Biochemist: How does a binder cover a long, largely greasy helical surface while accommodating the polar groups scattered along it? Our target is a YbaB/EbfC family DNA-binding protein from Mycobacteriales.

Target sequence: MAVIHPDVKNTLLYADTVHDHLLSTIEKMRALAAEGISEDKDIAVKVDMNGQLADLWLKPGILDSKTAAEIAKEITRLVTTAGQQNADQVAELFRAAHELPDFDAVVAAHGSGDTTEPAPKAQADKLRV

The starting 71-residue minibinder: GERLMELIREFKRGEMEHLRRAGELVRAWERASWSRRADVFERMFSAAEAFADFVERKGEELLEEALREAA

Predicted starting complex, target first:
């Protein structure tokens, strides 16, 4: 197999790194859940992407220990908190996807100190025509 | 030779275009009313998937061309 130009090798290495980064981010975005549970673990909520209540669970017997007003207040807090937390997570994950691996750092870890002597300038020029 | 360098330039151009579009989408998410967030999320998710597909495809093209020139 012929010697591959360093720029090609470095670009392939970088592309693999970027692709792995994007796949990881996509999986995290797919797994996002807007859920909340009360401190006493007697109320759980699910919130949709628009911040609206999608599901509610109340522990059987909760009205023996809490008033309806207390439960309503806690539901409101859980929905608000879960919605805001989800919104923050979406923004953070997508910003992380923007922070692509640095090309020069990827190359430095694998290529620029390479003892493969030289792609002499003449060899590199053959690839550039 | 020249085809390999052209593919590298195409990859870098596509990356720069993605970064610009991604910045626009983050700003849209931050400004979205609650009723618009599901729509913006779908656009963000689609953009990430499209760029991942682009990177994979360009990587495959570059490798195939590099191997073809070596043969």
């Amino acid at each position: 197999m012929a010697v591959i130009h360093p720029d090609v090798k470095n670009t392939l290495l970088y592309a693999d790194t970027v692709h792995d980064h994007l796949l990881s981010t996509i999986e995290k975005m797919r797994a996002l859940a807007a859920e909340g549970i009360s401190e006493d673990k007697d109320i759980a909520v699910k919130v949709d992407m628009n911040g609206q209540l999608a599901d509610l669970w109340l522990k059987p017997g909760i009205l023996d220990s809490k008033t309806a007003a207390e439960i309503a207040k806690e539901i409101t807090r859980l929905v608000t908190t879960a919605g805001q937390q989800n919104a923050d997570q979406v923004a953070e994950l997508f910003r992380a996807a923007h922070e692509l691996p640095d090309f020069d750092a990827v190359v430095a870890a694998h290529g620029s100190g390479d003892t493969t002597e030289p792609a002499p300038k003449a060899q590199a020029d053959k690839l550039r025509v | 030779g020249e085809r390999l360098m052209e593919l590298i330039r195409e990859f870098k151009r596509g990356e720069m275009e993605h970064l610009r579009r991604a910045g626009e989408l983050v700003r849209a998410w931050e400004r979205a009313s609650w009723s618009r967030r599901a729509d913006v999320f779908e656009r963000m998710f689609s953009a990430a998937e499209a760029f991942a597909d682009f990177v994979e495809r360009k990587g495959e093209e570059l490798l195939e061309e590099a191997l073809r020139e070596a043969a």

Structural biologist: It has two helices with which to match that surface in shape and chemistry. All the structures and binding outcomes here are computed, not measured.

Biochemist: Take each binder swap against the current lead, beginning with the starting design. What does Glu15→Asp do in helix 1?

Structural biologist: It is predicted to impair binding. Glutamate hydrogen-bonds to target Tyr14 and lies against both that ring and target Leu100, whereas aspartate only grazes Tyr14. The charge is unchanged, so the shorter reach is probably responsible.

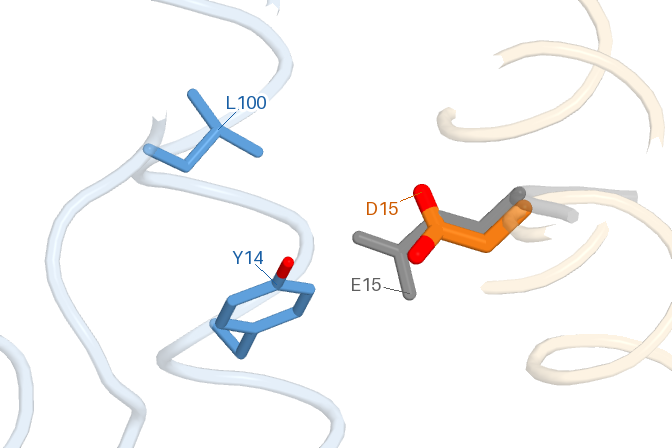
Glu15→Asp near target Tyr14 and Leu100, with the old side chain gray, the new one orange and target residues blue. Dashes in these pictures mark polar contacts in a single prediction; only those that persist from model to model count as bonds in the text.

Biochemist: And Arg37→Leu, in helix 2?

Structural biologist: Predicted affinity falls sharply. Arginine rests against target Ala87, but the leucine design cannot be placed reliably on the target, so its contacts offer no explanation.

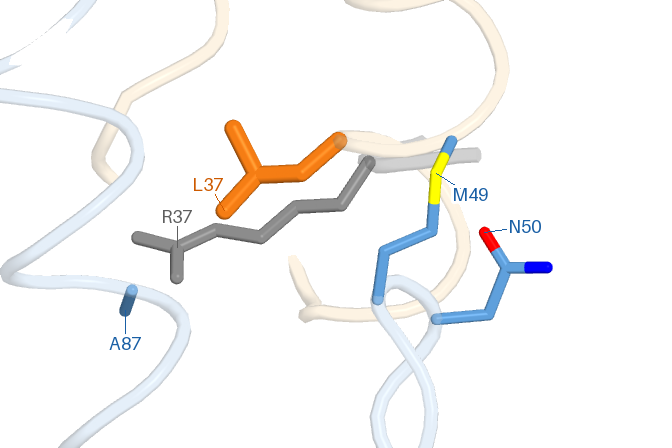
Arg37→Leu with target Met49, Asn50 and Ala87.

Biochemist: What about Phe51→Ala, further along that helix?

Structural biologist: The calculation disfavors it. The ring spans target Leu22 and Leu100, while alanine scarcely reaches target Leu22 and His98. A methyl group probably leaves too much of this hydrophobic patch uncovered.

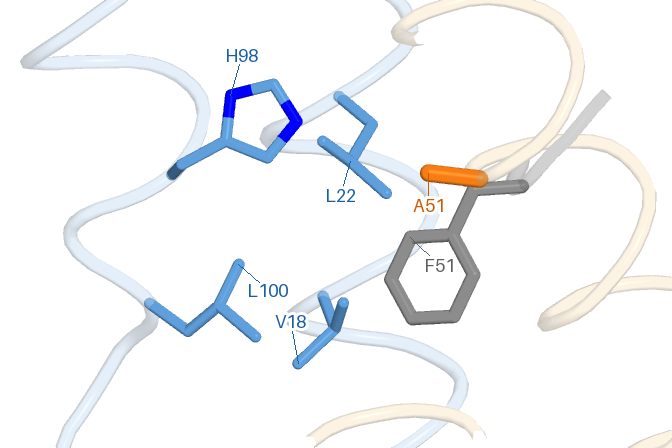
Phe51→Ala with target Val18, Leu22, His98 and Leu100.

Biochemist: How does Leu4→Phe fare, early in helix 1?

Structural biologist: Predicted affinity falls. Either residue touches target Val8. Elsewhere, binder His18 gains a hydrogen bond to target His98, but binder Phe45 and Leu62 lose target Met29 and Val8, respectively. The bulkier ring may shift how the binder sits.

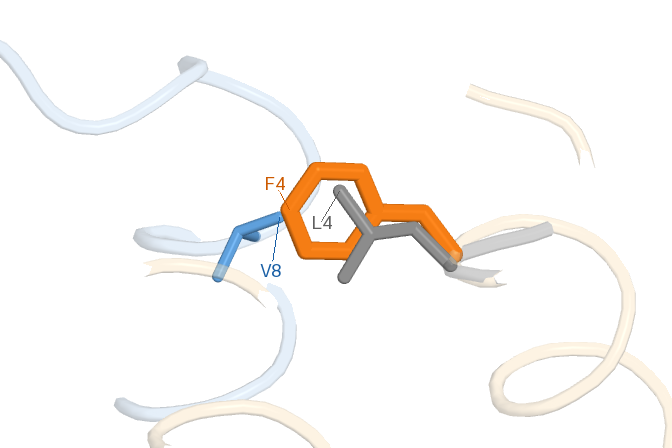
Leu4→Phe beside target Val8, with the old binder superimposed on the new pose.

Biochemist: And Gly1→Phe/Phe51→Tyr, at the N-terminus and in helix 2?

Structural biologist: This design is predicted to impair binding. Phe1 finds target His5, where glycine had no steady partner. Tyr51 keeps target Leu22 and Leu100 and adds His98, while binder Glu49 loses its contact with target Ile26. The added contacts bring no net benefit, and neither swap can be blamed alone.

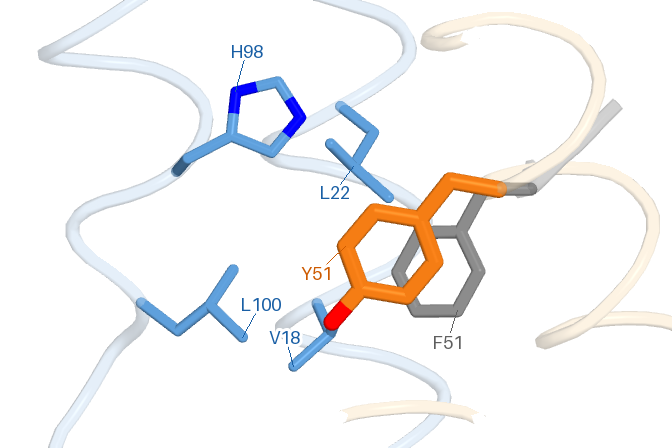
Phe51→Tyr with target Val18, Leu22, His98 and Leu100.

Biochemist: What happens with Lys12→Phe in helix 1?

Structural biologist: Predicted affinity rises, and this becomes the current lead. Lysine made no lasting contact, but phenylalanine settles against target Thr11, Tyr14, Phe103 and Leu127. It probably buries aromatic and aliphatic surface that suits a charged chain poorly.

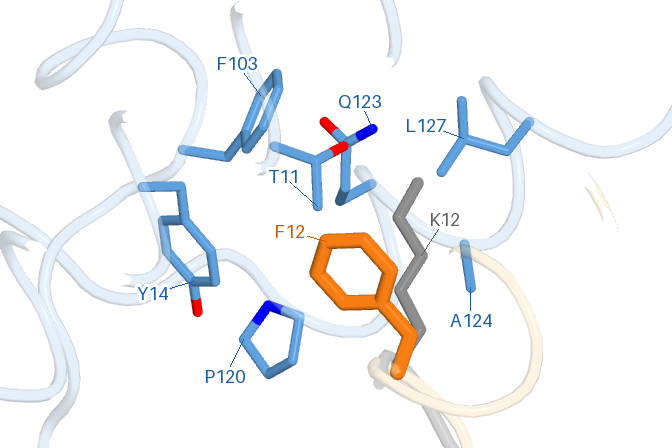
Lys12→Phe with target residues including Thr11, Tyr14, Phe103 and Leu127.

Biochemist: And Met16→Arg, one turn along?

Structural biologist: Predicted binding is about the same, so methionine stays. It only brushes target Lys121, and arginine finds no steady partner.

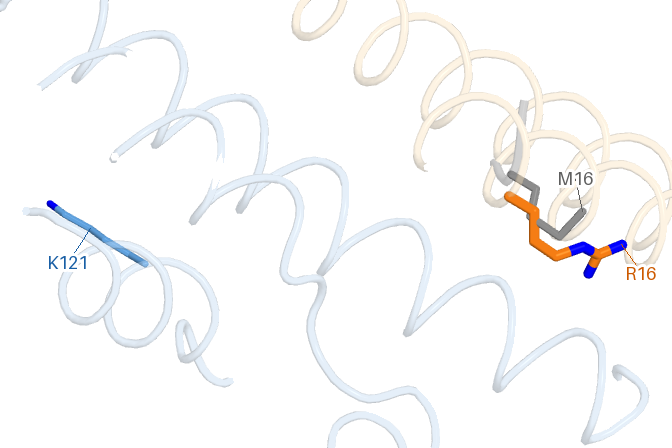
Met16→Arg near target Lys121.

Biochemist: What does Trp29→Tyr do, late in helix 1?

Structural biologist: The calculation has no clear preference, so tryptophan stays. Both rings lie against target Ala87 and Ala91. Tyrosine gives up target Val90 and a hydrogen bond to the Ala87 backbone, but bonds to the backbone and side chain of target Asp88, which may compensate.

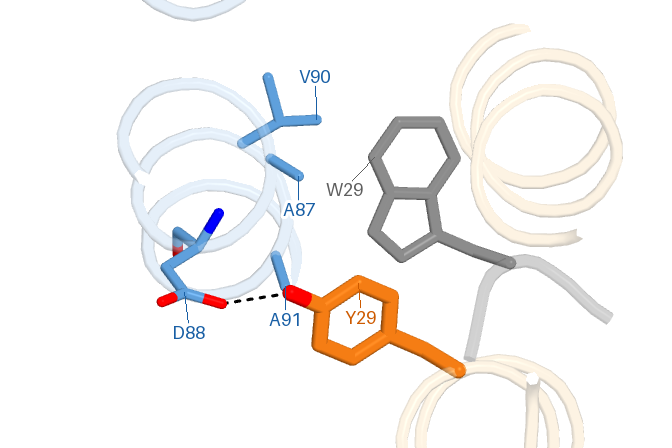
Trp29→Tyr with target Ala87, Asp88, Val90 and Ala91.

Biochemist: How about Ile8→Met/Leu62→Ile, one in each helix?

Structural biologist: Predicted affinity hardly moves, and neither is kept. Position 8 trades target Asp7 for Pro120, retaining Val8 and Thr11. Position 62 loses target Val8 and Thr11, retaining Leu12. Gains elsewhere, including a salt bridge from binder Glu15 to target Arg128, may offset those losses.

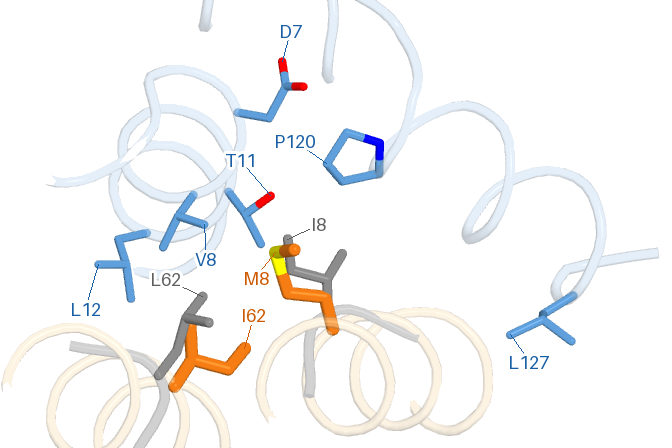
Ile8→Met/Leu62→Ile with target residues including Asp7, Val8, Thr11, Leu12 and Pro120.

Biochemist: And His18→Phe, midway along helix 1?

Structural biologist: It is favored by the calculation and joins Phe12 in the current lead. Histidine had no steady contact, whereas phenylalanine reaches target Leu22, Ala97 and Leu100. A nonpolar ring plausibly suits these hydrocarbon neighbours better, although binder Ala22 and Leu25 lose touch with target Phe94.

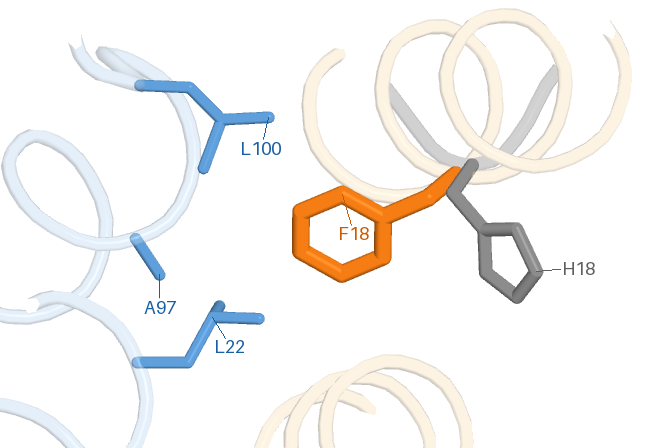
His18→Phe with target Leu22, Ala97 and Leu100.

Biochemist: What comes of Trp34→Arg/Ala48→Ile, both in helix 2?

Structural biologist: The pair is predicted to improve binding, and both are carried forward. Tryptophan lay against target Asn50 and Gly51, which arginine only skims. Alanine touched just target Ile26, while isoleucine also reaches Leu22, Met29 and Ala97. Fuller hydrophobic packing is a plausible reason, but no design separates the swaps.

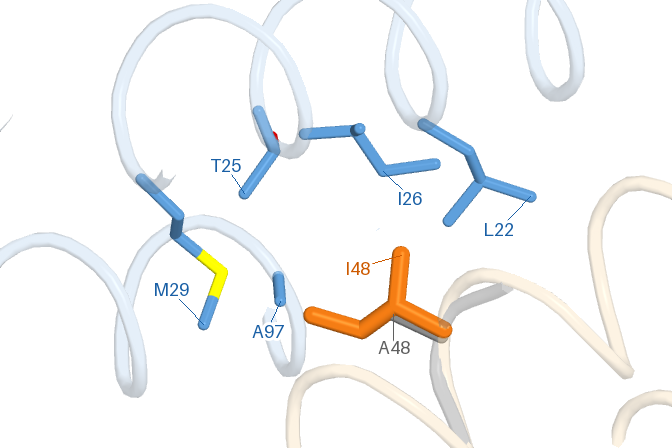
Ala48→Ile with target Leu22, Thr25, Ile26, Met29 and Ala97.

Biochemist: And Val40→Leu in the same helix?

Structural biologist: Predicted affinity holds about level, so valine remains. It sits against target Phe94, which leucine hardly reaches despite its extra carbon. Binder Phe41 also loses that target ring, while binder Phe18 gains target Ala97 and binder Arg37 gains target Met49, perhaps evening things out.

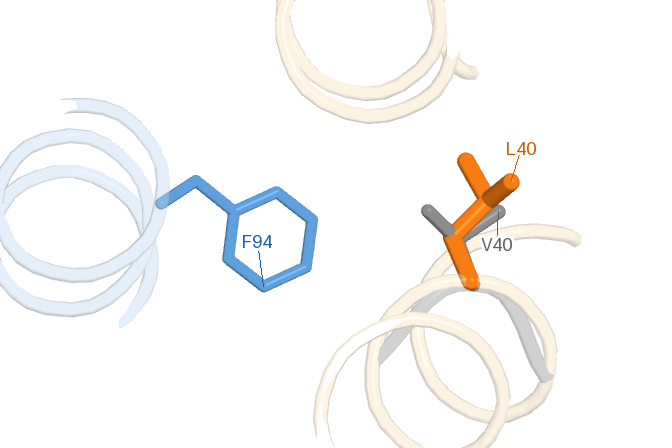
Val40→Leu beside target Phe94.

Biochemist: What does Arg37→Asn do?

Structural biologist: The calculation strongly disfavors it. In the current lead, Arg37 hydrogen-bonds through its backbone to target Asn50; with asparagine, no trustworthy pose emerges. Both a greasy and a polar replacement thus fare badly, suggesting that arginine's length or charge matters, though a backbone bond doesn't explain why.

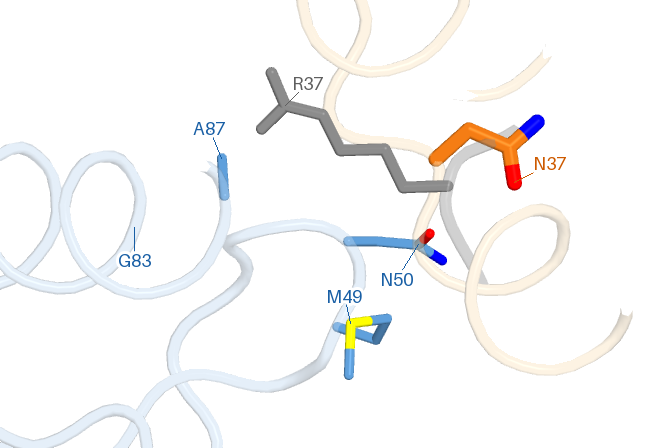
Arg37→Asn superimposed on the earlier design's pose, with target Met49, Asn50, Gly83 and Ala87.

Biochemist: How does Glu56→Leu fare, later in helix 2?

Structural biologist: It is roughly neutral for predicted binding and isn't kept. Both side chains lean on target His19, so that contact seems not to need a charge.

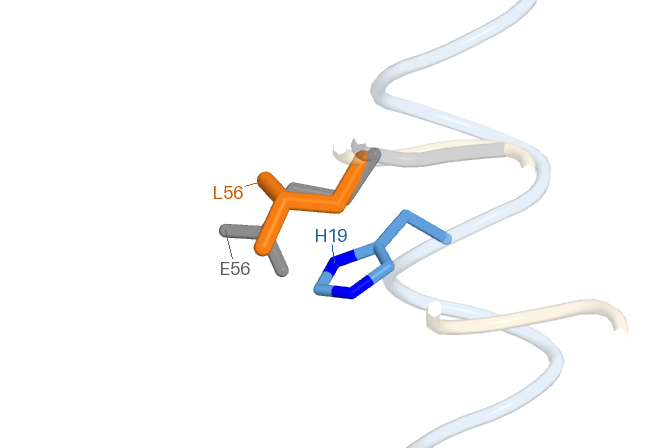
Glu56→Leu beside target His19.

Biochemist: And Met5→Arg in helix 1?

Structural biologist: Computed affinity is essentially unchanged, so methionine stays. It has no steady target contact in the current lead, and arginine makes none either.

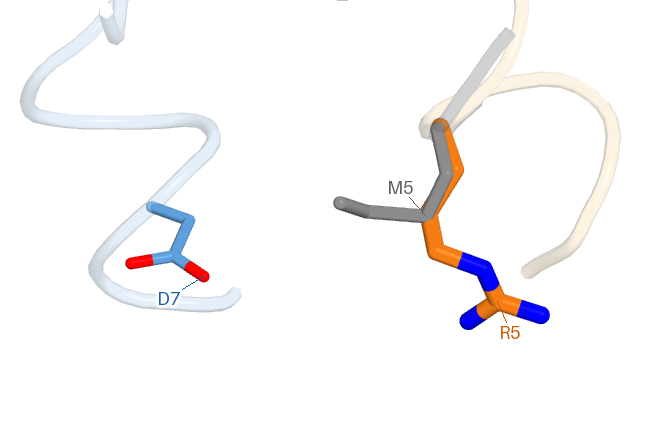
Met5→Arg near target Asp7.

Biochemist: What about Ser35→Glu, early in helix 2?

Structural biologist: The calculation rates them about equal, and serine remains. Each only grazes target Asn50, probably too lightly for the added charge to matter.

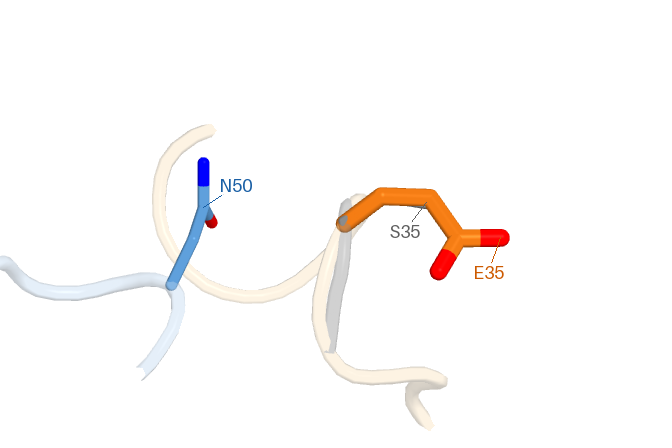
Ser35→Glu near target Asn50.

Biochemist: Which design comes out best overall?

Structural biologist: The one carrying Lys12→Phe/His18→Phe/Trp34→Arg/Ala48→Ile. It is predicted to bind far better than the start, with a confidently modelled interface.

Its sequence: GERLMELIREFFRGEMEFLRRAGELVRAWERASRSRRADVFERMFSAIEAFADFVERKGEELLEEALREAA

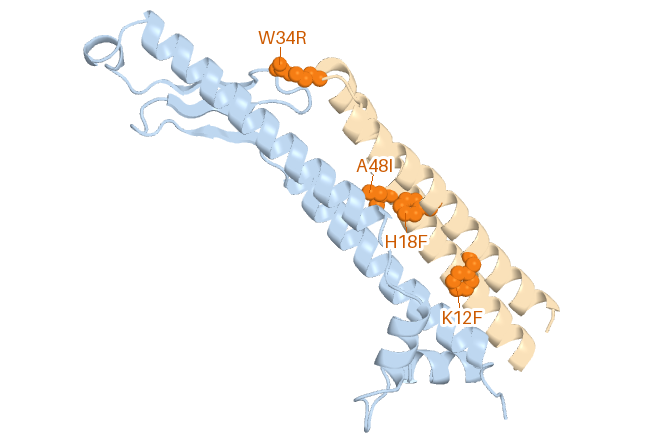
The final complex, with the target pale blue, the binder pale orange and side chains that differ from the start as orange spheres.

Biochemist: So what does this target want from a binder?

Structural biologist: The predictions favor broad hydrophobic coverage from both helices. That means phenylalanine at binder position 12, against target Tyr14 and Phe103, and at 18 and 51, around target Leu100. Binder Ile48 meets target Leu22, Ile26 and Met29, though its support comes only alongside binder Arg34. Position 29 accepts tryptophan or tyrosine, rings that both pack and hydrogen-bond. Binder Phe41 and Phe45 extend the modelled coverage, but neither is varied here.

Among the binder's polar residues, the predictions favor keeping Arg37, and Glu15 for its reach to target Tyr14. They argue against leucine or asparagine at 37, shortening 15, cutting 51 down to alanine, phenylalanine at 4, and the Phe1/Tyr51 pair. The swaps at peripheral positions 5, 16 and 35 change little; the favored designs all put more nonpolar side-chain surface against the target's hydrophobic patches.